# What makes a minibinder better against an actinomycete N-acetyltransferase domain?

Target, an N-acetyltransferase domain-containing protein from Actinomycetes: MVDLRAEMFEAMGVDASDESWRRAACEWFEMRLDDPDFGIFVVEEGGAVVASAVGAIRDAAPSPSCPAGRDVLINNVCTAPVYRGRGHGSAAFDAVLTWARRTGVQRAELMATEGGRSIYERAGFVEIGSAAMRAML

Starting binder, 64 residues: MRGLIIIIRAPNPQIRADDEGYFYIYVNGVLIVKFNDDFEVEPAPGARVEVDEDRRRVDIYYEQ

In silico complex, binder last:
């Protein structure tokens, strides 16, 4: 198995020092390599992961903006700091969005960072009226 | 449609796709490979592509 996933996390700015966390993440990706509900896209340069994006299909109740009740959450859109501004993040994002369009779902969502906002807006993402909220349980 | 792991080992790649399920990889404006999620691959001269269908993985190598 290519040890690509550990390099992906470091390229995504994630502290990889906790071995148990890294092992769980590697298993998570490995279980989804052959899962049609996931699209995992990685860009490497010089043998290191420099950008990534992941799409995951979600099941939800039908709604006016998503009558089929299935949409895509796009996450892990990351570019290694030294490669930012070189187009690698756009390539990975374009790939995951292309995958999502081919799944037949009618809606894609993401939580946007300020650094990625223009990329997402050019792809047709608009700010929704509700804030994302998180609680640690 | 099935998800894919696409690994691009090339300088500054750009990825585009069409509505027929194909992905197009460019380096410096030059198309180096076209492929789809059924692993039908059309590499340009100088590009090497490795496929692992069981892992749904496409590795693309290009060095100019």
């Amino acid at each position: 198995m290519v040890d690509l996933r550990a390099e992906m996390f470091e390229a995504m700015g994630v502290d990889a020092s906790d071995e148990s966390w890294r092992r769980a993440a590697c298993e998570w990706f490995e279980m989804r390599l052959d899962d049609p509900d996931f699209g995992i896209f990685v860009v490497e340069e010089g043998g290191a992961v420099v950008a990534s994006a992941v799409g995951a299909i979600r099941d939800a109740a039908p709604s006016p903006s998503c009558p089929a009740g299935r949409d895509v959450l796009i996450n892990n859109v990351c570019t290694a700091p030294v490669y930012r501004g070189r187009g690698h993040g756009s390539a990975a994002f374009d790939a995951v969005l292309t995958w999502a369009r081919r799944t037949g779902v009618q809606r894609a969502e993401l939580m946007a960072t300020e650094g990625g906002r223009s990329i997402y807006e050019r792809a047709g993402f608009v700010e929704i009226g509700s804030a994302a909220m998180r609680a640690m349980l | 449609m099935r998800g894919l792991i696409i690994i691009i080992r090339a300088p500054n790649p750009q990825i585009r796709a069409d509505d027929e399920g194909y992905f197009y990889i460019y380096v410096n404006g030059v198309l180096i490979v076209k492929f789809n999620d059924d692993f039908e691959v059309e590499p340009a001269p100088g590009a090497r592509v490795e496929v692992d269908e069981d892992r749904r993985r496409v590795d693309i190598y290009y060095e100019q």

Enzymes of this family typically move an acetyl group from acetyl-CoA onto another molecule. Structures and outcomes here were all computed, never measured: each verdict on binding is a prediction resting on a modelled interface.

The site combines a target strand (I40 to E44), a helix face (H88, A91, A95, T98, W99, R102) and the loop around L33 and D34. In the starting model, the binder's first strand ran beside the target strand, with L4, I6 and I8 pairing backbone to backbone with I40, V42 and E44. Binder I15 and A17, on the second strand, lay against the helix, and F23 on the third strand touched F41. Charge framed the patch: binder R2 faced D34, R9 faced E44 and D37 faced R102. Below, "the parent" means the best design so far, and each variant was built on it.

## The first strand and its flanks, along target I40 to E44

Variant L4→S + P11→L + R57→F: predicted affinity loss, a clear one, so the parent stayed. Binder L4 had paired through its backbone with target I40, while P11 (loop) sat loosely near E45 and R57 (strand 7) near the target's own L4. The model gave no trustworthy placement for the new side chains. Serine is smaller and more polar than leucine, which may have weakened a greasy strand, but three edits moved together and none can be singled out.

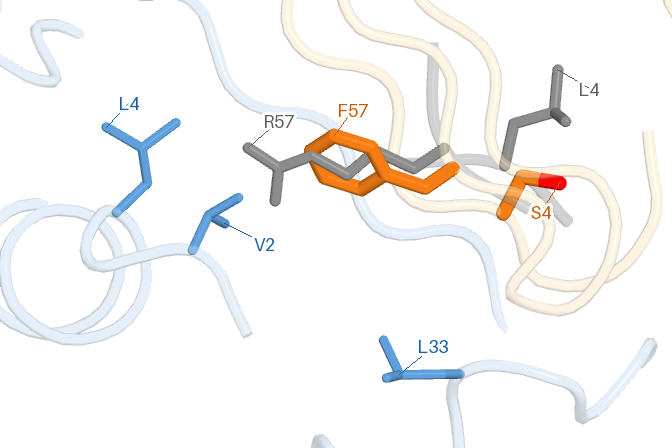
Close-up of binder edits L4→S and R57→F with target V2, L4 and L33; the old side chain is gray, the new one orange and the target blue. The close-ups each come from a single predicted structure, whose polar contacts are dashed; some don't hold up in repeat predictions, and the text doesn't count them.

Affinity after R2→S + L4→I + R9→D was predicted to stand clearly below that of the parent, which was kept. In the parent, R2 (loop) formed a salt bridge with target D34, hydrogen-bonded to that residue's backbone and rested on P36; R9, at the end of strand 1, formed a salt bridge with E44. No reliable contacts could be read afterwards. The likely problem was charge: serine gives up the attraction to D34, and aspartate puts a negative charge near E44. The share owed to L4→I was not separable.

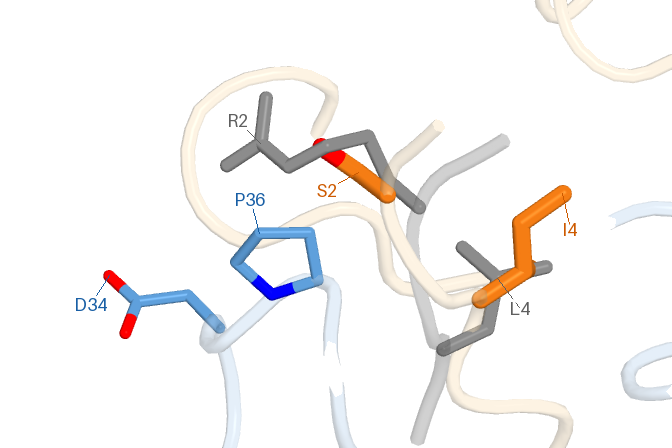
Close-up of binder edits R2→S and L4→I, with target D34 and P36 drawn.

Swap in A10→Q and the binder was predicted to end up a weaker binder, by a clear margin; the parent carried on. A10 sits in the loop after strand 1 and only brushed target E44 and E45. The glutamine had no dependable modelled position. It is larger than alanine and carries no positive charge to offer those glutamates, so added bulk without compensation is a fair guess.

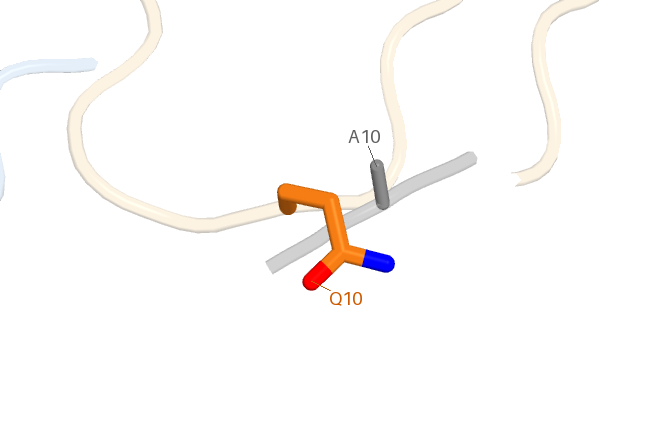
Close-up of binder edit A10→Q, with no target residue close enough to be drawn.

Variant G3→R + I7→V + I8→F: predicted affinity loss, and a large one, leaving the parent in place. Loop residue G3 lay loosely near target D35, P36, F38, G39 and W99. On strand 1, I7 packed against the target's L4, V42 and E44, and I8 paired by backbone with E44. The new contacts could not be resolved. Arginine is far bulkier than glycine and may not have fitted, though the two strand edits could equally have contributed.

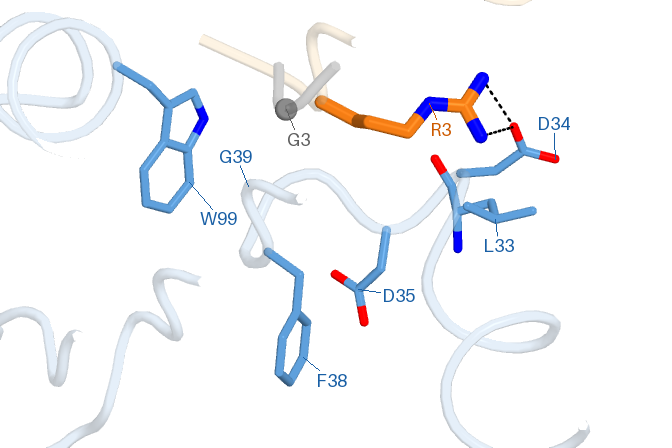
Close-up of binder edit G3→R, with target L33, D34, D35, F38, G39 and W99 drawn.

Affinity after I5→L was predicted to stand clearly below that of the parent, so isoleucine remained. I5, on strand 1, packed on target L33 and I40. Leucine is equally greasy and the same size, but branches differently. Shape may therefore have mattered, but with no confident placement for the leucine, the contacts do not settle it.

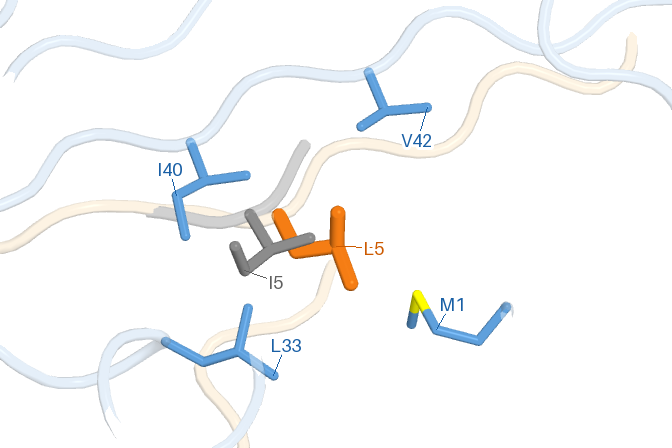
Close-up of binder edit I5→L, with target M1, L33, I40 and V42 drawn.

## The second strand, over target V43, H88 and A91

Swap in I15→L and the binder was predicted to end up a stronger binder, by a large margin; this variant became the parent. On strand 2, I15 had packed against helix residues A91 and A95. L15 gave up A95 but kept A91 and added V43 and H88. Elsewhere, binder I5 gained V42 and A17 gained A91. The wider nonpolar contact plausibly accounts for the gain, since the two side chains differ only in shape.

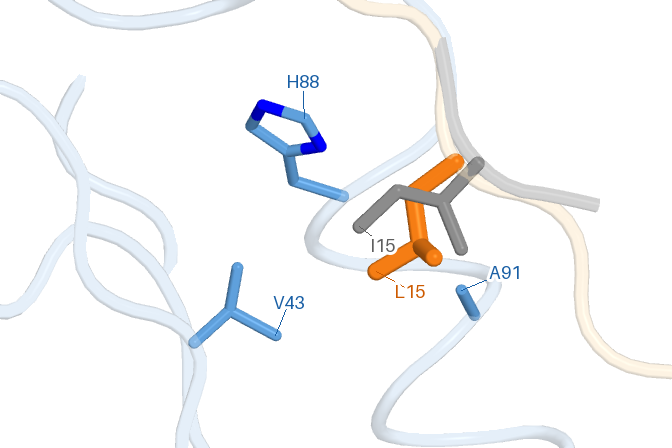
Close-up of binder edit I15→L, the old binder laid onto the new pose, with target V43, H88 and A91 drawn.

Variant L4→Y + L15→F + G21→F: predicted affinity loss, again large, and the parent with L15 was retained. L4 now paired by backbone with both I40 and V42, L15 covered V43, H88 and A91, and G21 on strand 3 passed loosely by T98 and R102. None of the three aromatic replacements was placed with confidence. All are bulkier than what they replaced, so crowding is a reasonable suspicion, without showing which ring was at fault.

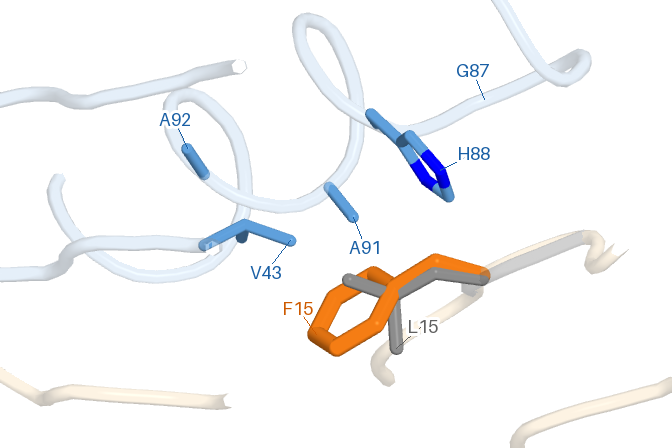
Close-up of binder edit L15→F, the variant laid onto the earlier design's pose, with target V43, G87, H88, A91 and A92 drawn.

Affinity after M1→E + R2→L + Q14→F was predicted to stand far below that of the parent, which was unchanged. M1 had packed on F41, A95, T98, W99 and R102, R2 had held D34 by charge and hydrogen bonding, and Q14 on strand 2 had lain on R86. The replacements had no trustworthy pose. Putting a charge in M1's greasy setting and removing the one that faced D34 both look unfavorable, but the three effects were never separated.

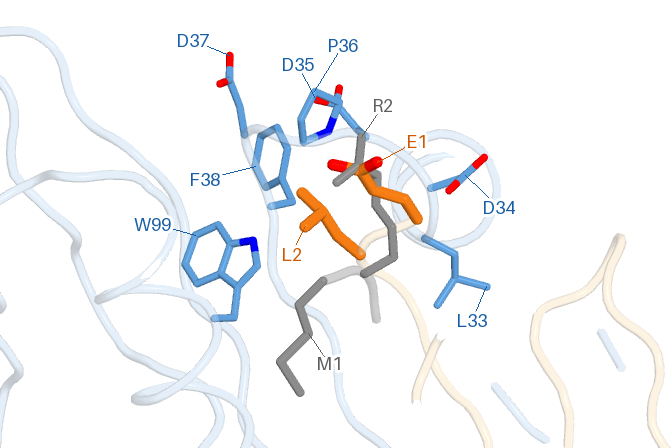
Close-up of binder edits R2→L and M1→E, the variant laid onto the earlier design's pose, with target L33, D34, D35, P36, D37, F38 and W99 drawn.

Swap in Q14→R and the binder was predicted to end up binding just like the parent, so glutamine was kept for the time being. Q14 had packed on target R86. R14 did too, and its side chain added a hydrogen bond to the backbone of G85. Placing one positive side chain beside another may have cancelled the benefit of that extra bond.

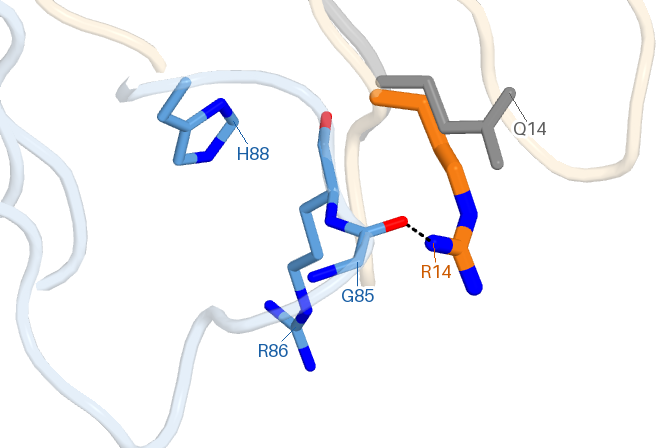
Close-up of binder edit Q14→R, with target G85, R86 and H88 drawn.

## The W99 and R102 corner, and the first strand

Variant D37→F: predicted affinity loss, a large one, and the parent held. D37 is a loop residue that had bridged to R102 in the starting model but had no steady contact in this parent. F37 did find partners: F41, W99 and R102. Meanwhile, M1 lost its packing on F41 and T98 while gaining a backbone hydrogen bond to W99, and R2 lost its hydrogen bond to the backbone of D34. The bulky ring probably displaced contacts worth more than its own.

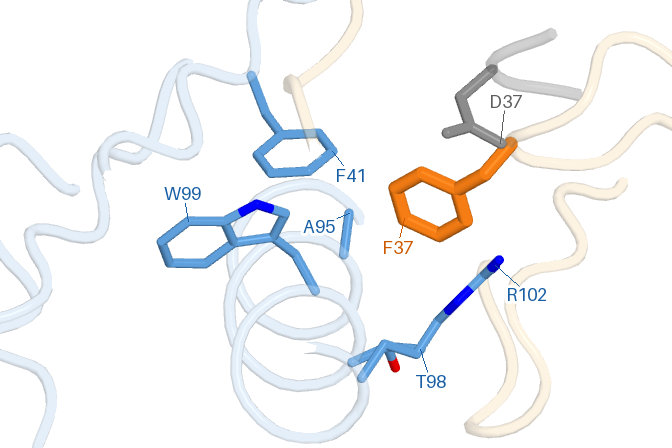
Close-up of binder edit D37→F, with target F41, A95, T98, W99 and R102 drawn.

Affinity after L4→I alone was predicted to stand far below that of the parent, so L4 stayed. It had paired by backbone with I40 and V42, and isoleucine could not be placed reliably there. The swap is so conservative in size and polarity that the contacts offer no good explanation for so large a drop.

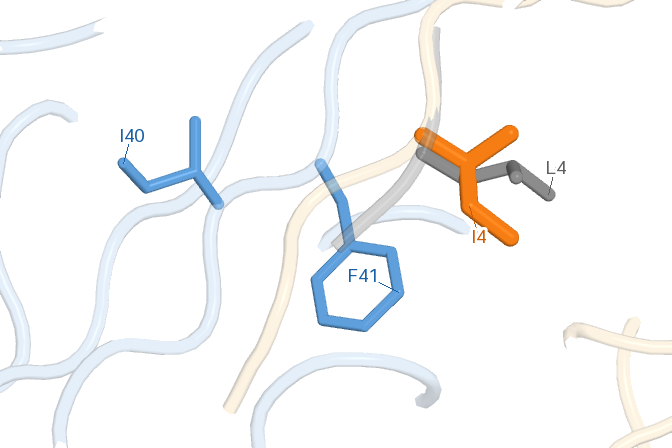
Close-up of binder edit L4→I, the variant laid onto the earlier design's pose, with target I40 and F41 drawn.

Swap in E20→Q and the binder was predicted to end up level with the parent, which was not replaced. This loop residue touched R102 through its own backbone, and that hydrogen bond survived the edit. Since the side chain was not making the bond, losing its negative charge apparently cost little.

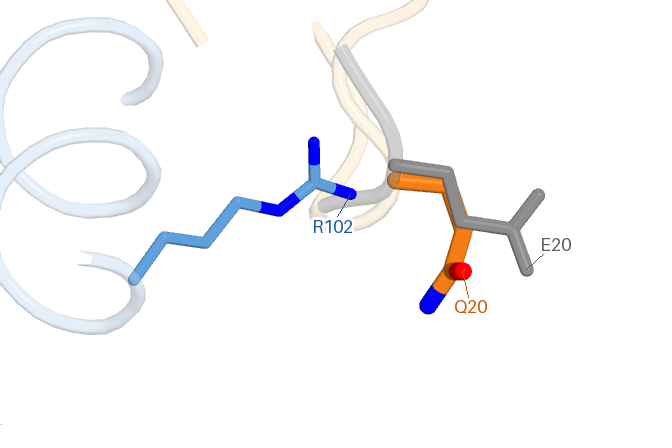
Close-up of binder edit E20→Q, with target R102 drawn.

Variant L4→Y: predicted affinity loss, large, with the parent kept. The residue had the same backbone pairing with I40 and V42 as before, and the tyrosine had no confident placement. Its ring is larger than leucine's side chain and ends in a polar group, either of which may have suited this spot poorly. Here the edit stood alone, so the loss was its own.

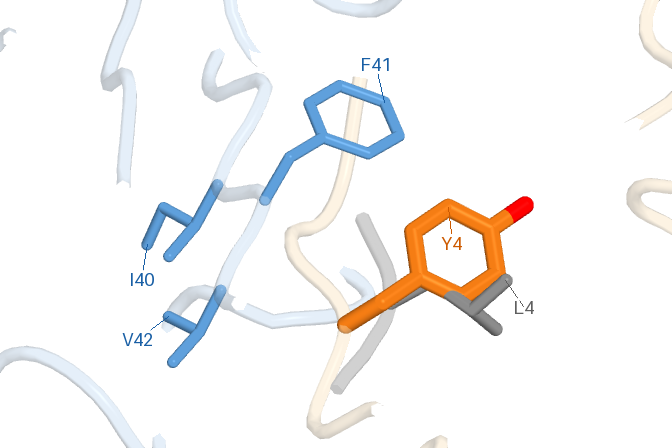
Close-up of binder edit L4→Y, the variant laid onto the earlier design's pose, with target I40, F41 and V42 drawn.

Affinity after I5→M was predicted to stand far below that of the parent, and I5 remained. In this parent it packed on L33 and V42. The methionine's contacts could not be read with confidence. Methionine is more flexible than isoleucine, which may make it a poorer fit to a strand surface, but that is only an inference.

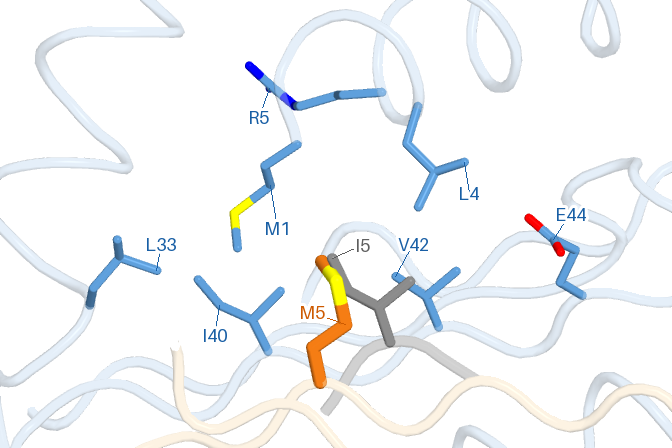
Close-up of binder edit I5→M, with target M1, L4, R5, L33, I40, V42 and E44 drawn.

Swap in L4→I + I5→Y + Q14→R and the binder was predicted to end up a clearly stronger binder; all three edits were carried forward into a new parent. I4 kept its backbone pairing with I40 and V42 and added packing on F41. Y5 exchanged L33 for E44 and V49, kept V42 and hydrogen-bonded to E44. R14 again reached the backbone of G85 while lying on R86. Tyrosine can offer both a ring and a polar group, which suits this mixed surface. Still, Y5 was never tried alone, so the gain belongs to the set.

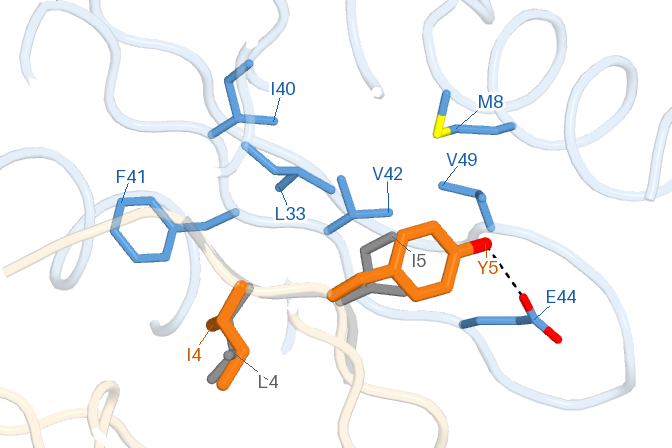
Close-up of binder edits I5→Y and L4→I, with target M8, L33, I40, F41, V42, E44 and V49 drawn.

## The third strand, and the second strand with its loops

Variant F23→M: predicted affinity loss, a clear one, so the parent stood. On strand 3, F23 had packed on F41 and A95; M23 held only A95. G3 also lost its backbone pairing with L33, and R14 its hydrogen bond to the backbone of G85. Giving up an aromatic partner for F41 is the simplest explanation.

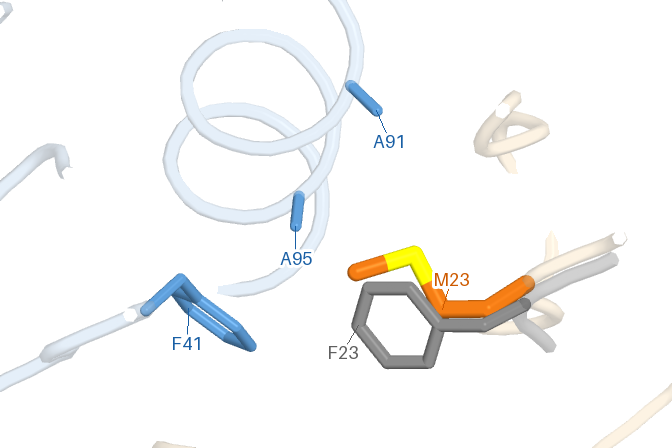
Close-up of binder edit F23→M, with target F41, A91 and A95 drawn.

Affinity after P13→A + L15→I + R55→N was predicted to stand clearly below that of the parent, which was retained. Loop residue P13 had packed on E45, but A13 only skimmed R86 and H88. I15 kept H88, A91 and a backbone pairing with R86, but lost V43. R55, another loop residue, had bridged to E30; N55, being neutral, could not, and lay loosely near L33. I8 gained V43 and E45, while N12 lost its hydrogen bond to R86. The missing salt bridge may have hurt, but the edits were not separated.

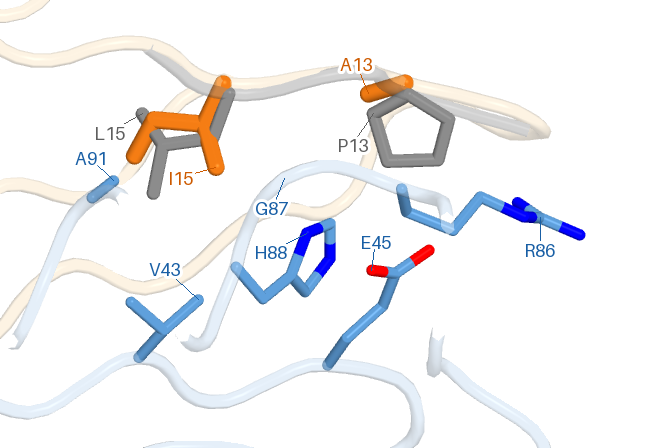
Close-up of binder edits L15→I and P13→A, with target V43, E45, R86, G87, H88 and A91 drawn.

## The finished design

The overall best was the parent carrying I4, Y5, R14 and L15, predicted to bind far more strongly than the starting design, through a confidently modelled interface.

Final binder: MRGIYIIIRAPNPRLRADDEGYFYIYVNGVLIVKFNDDFEVEPAPGARVEVDEDRRRVDIYYEQ

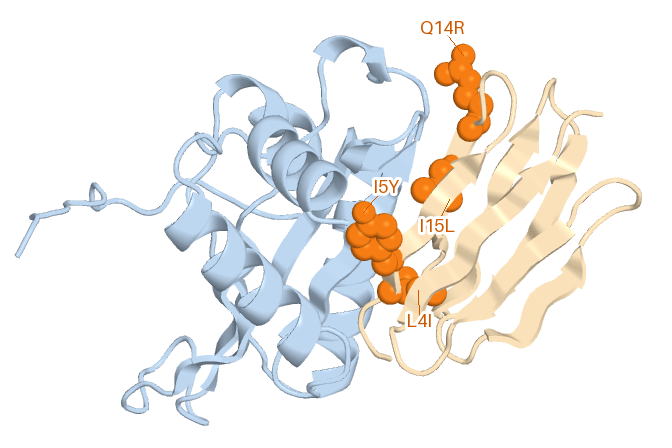
The whole final complex, target pale blue and binder pale orange, with the side chains that differ from the start shown as orange spheres.

## What this target wants from a binder

The predictions favor a first strand that pairs by backbone with I40, V42 and E44. Position 4 needs care: tyrosine was predicted to lose on its own, and isoleucine lost alone yet sits in the best design beside Y5 and R14, so its value seems to depend on its neighbors. At position 5, leucine and methionine fell short of isoleucine, while tyrosine, reaching V42, E44 and V49, appeared only in a winning combination.

On the second strand, position 15 favors leucine, which covers V43, H88 and A91. Isoleucine was predicted weaker in the direct comparison, and phenylalanine appeared only in a losing group. Position 14 tolerates glutamine or arginine, and position 20 glutamate or glutamine. On the third strand, keep an aromatic at 23 to meet F41.

Around the edges, the models suggest a greasy residue at 1 and positive charge at 2 facing D34 and at 55 facing E30, though these were only edited in groups. Avoid phenylalanine at 37, where it came with lost contacts at M1 and R2, and glutamine at 10. Be wary of bulk at glycine 3, and of negative charge at 9 near E44; neither was tested alone.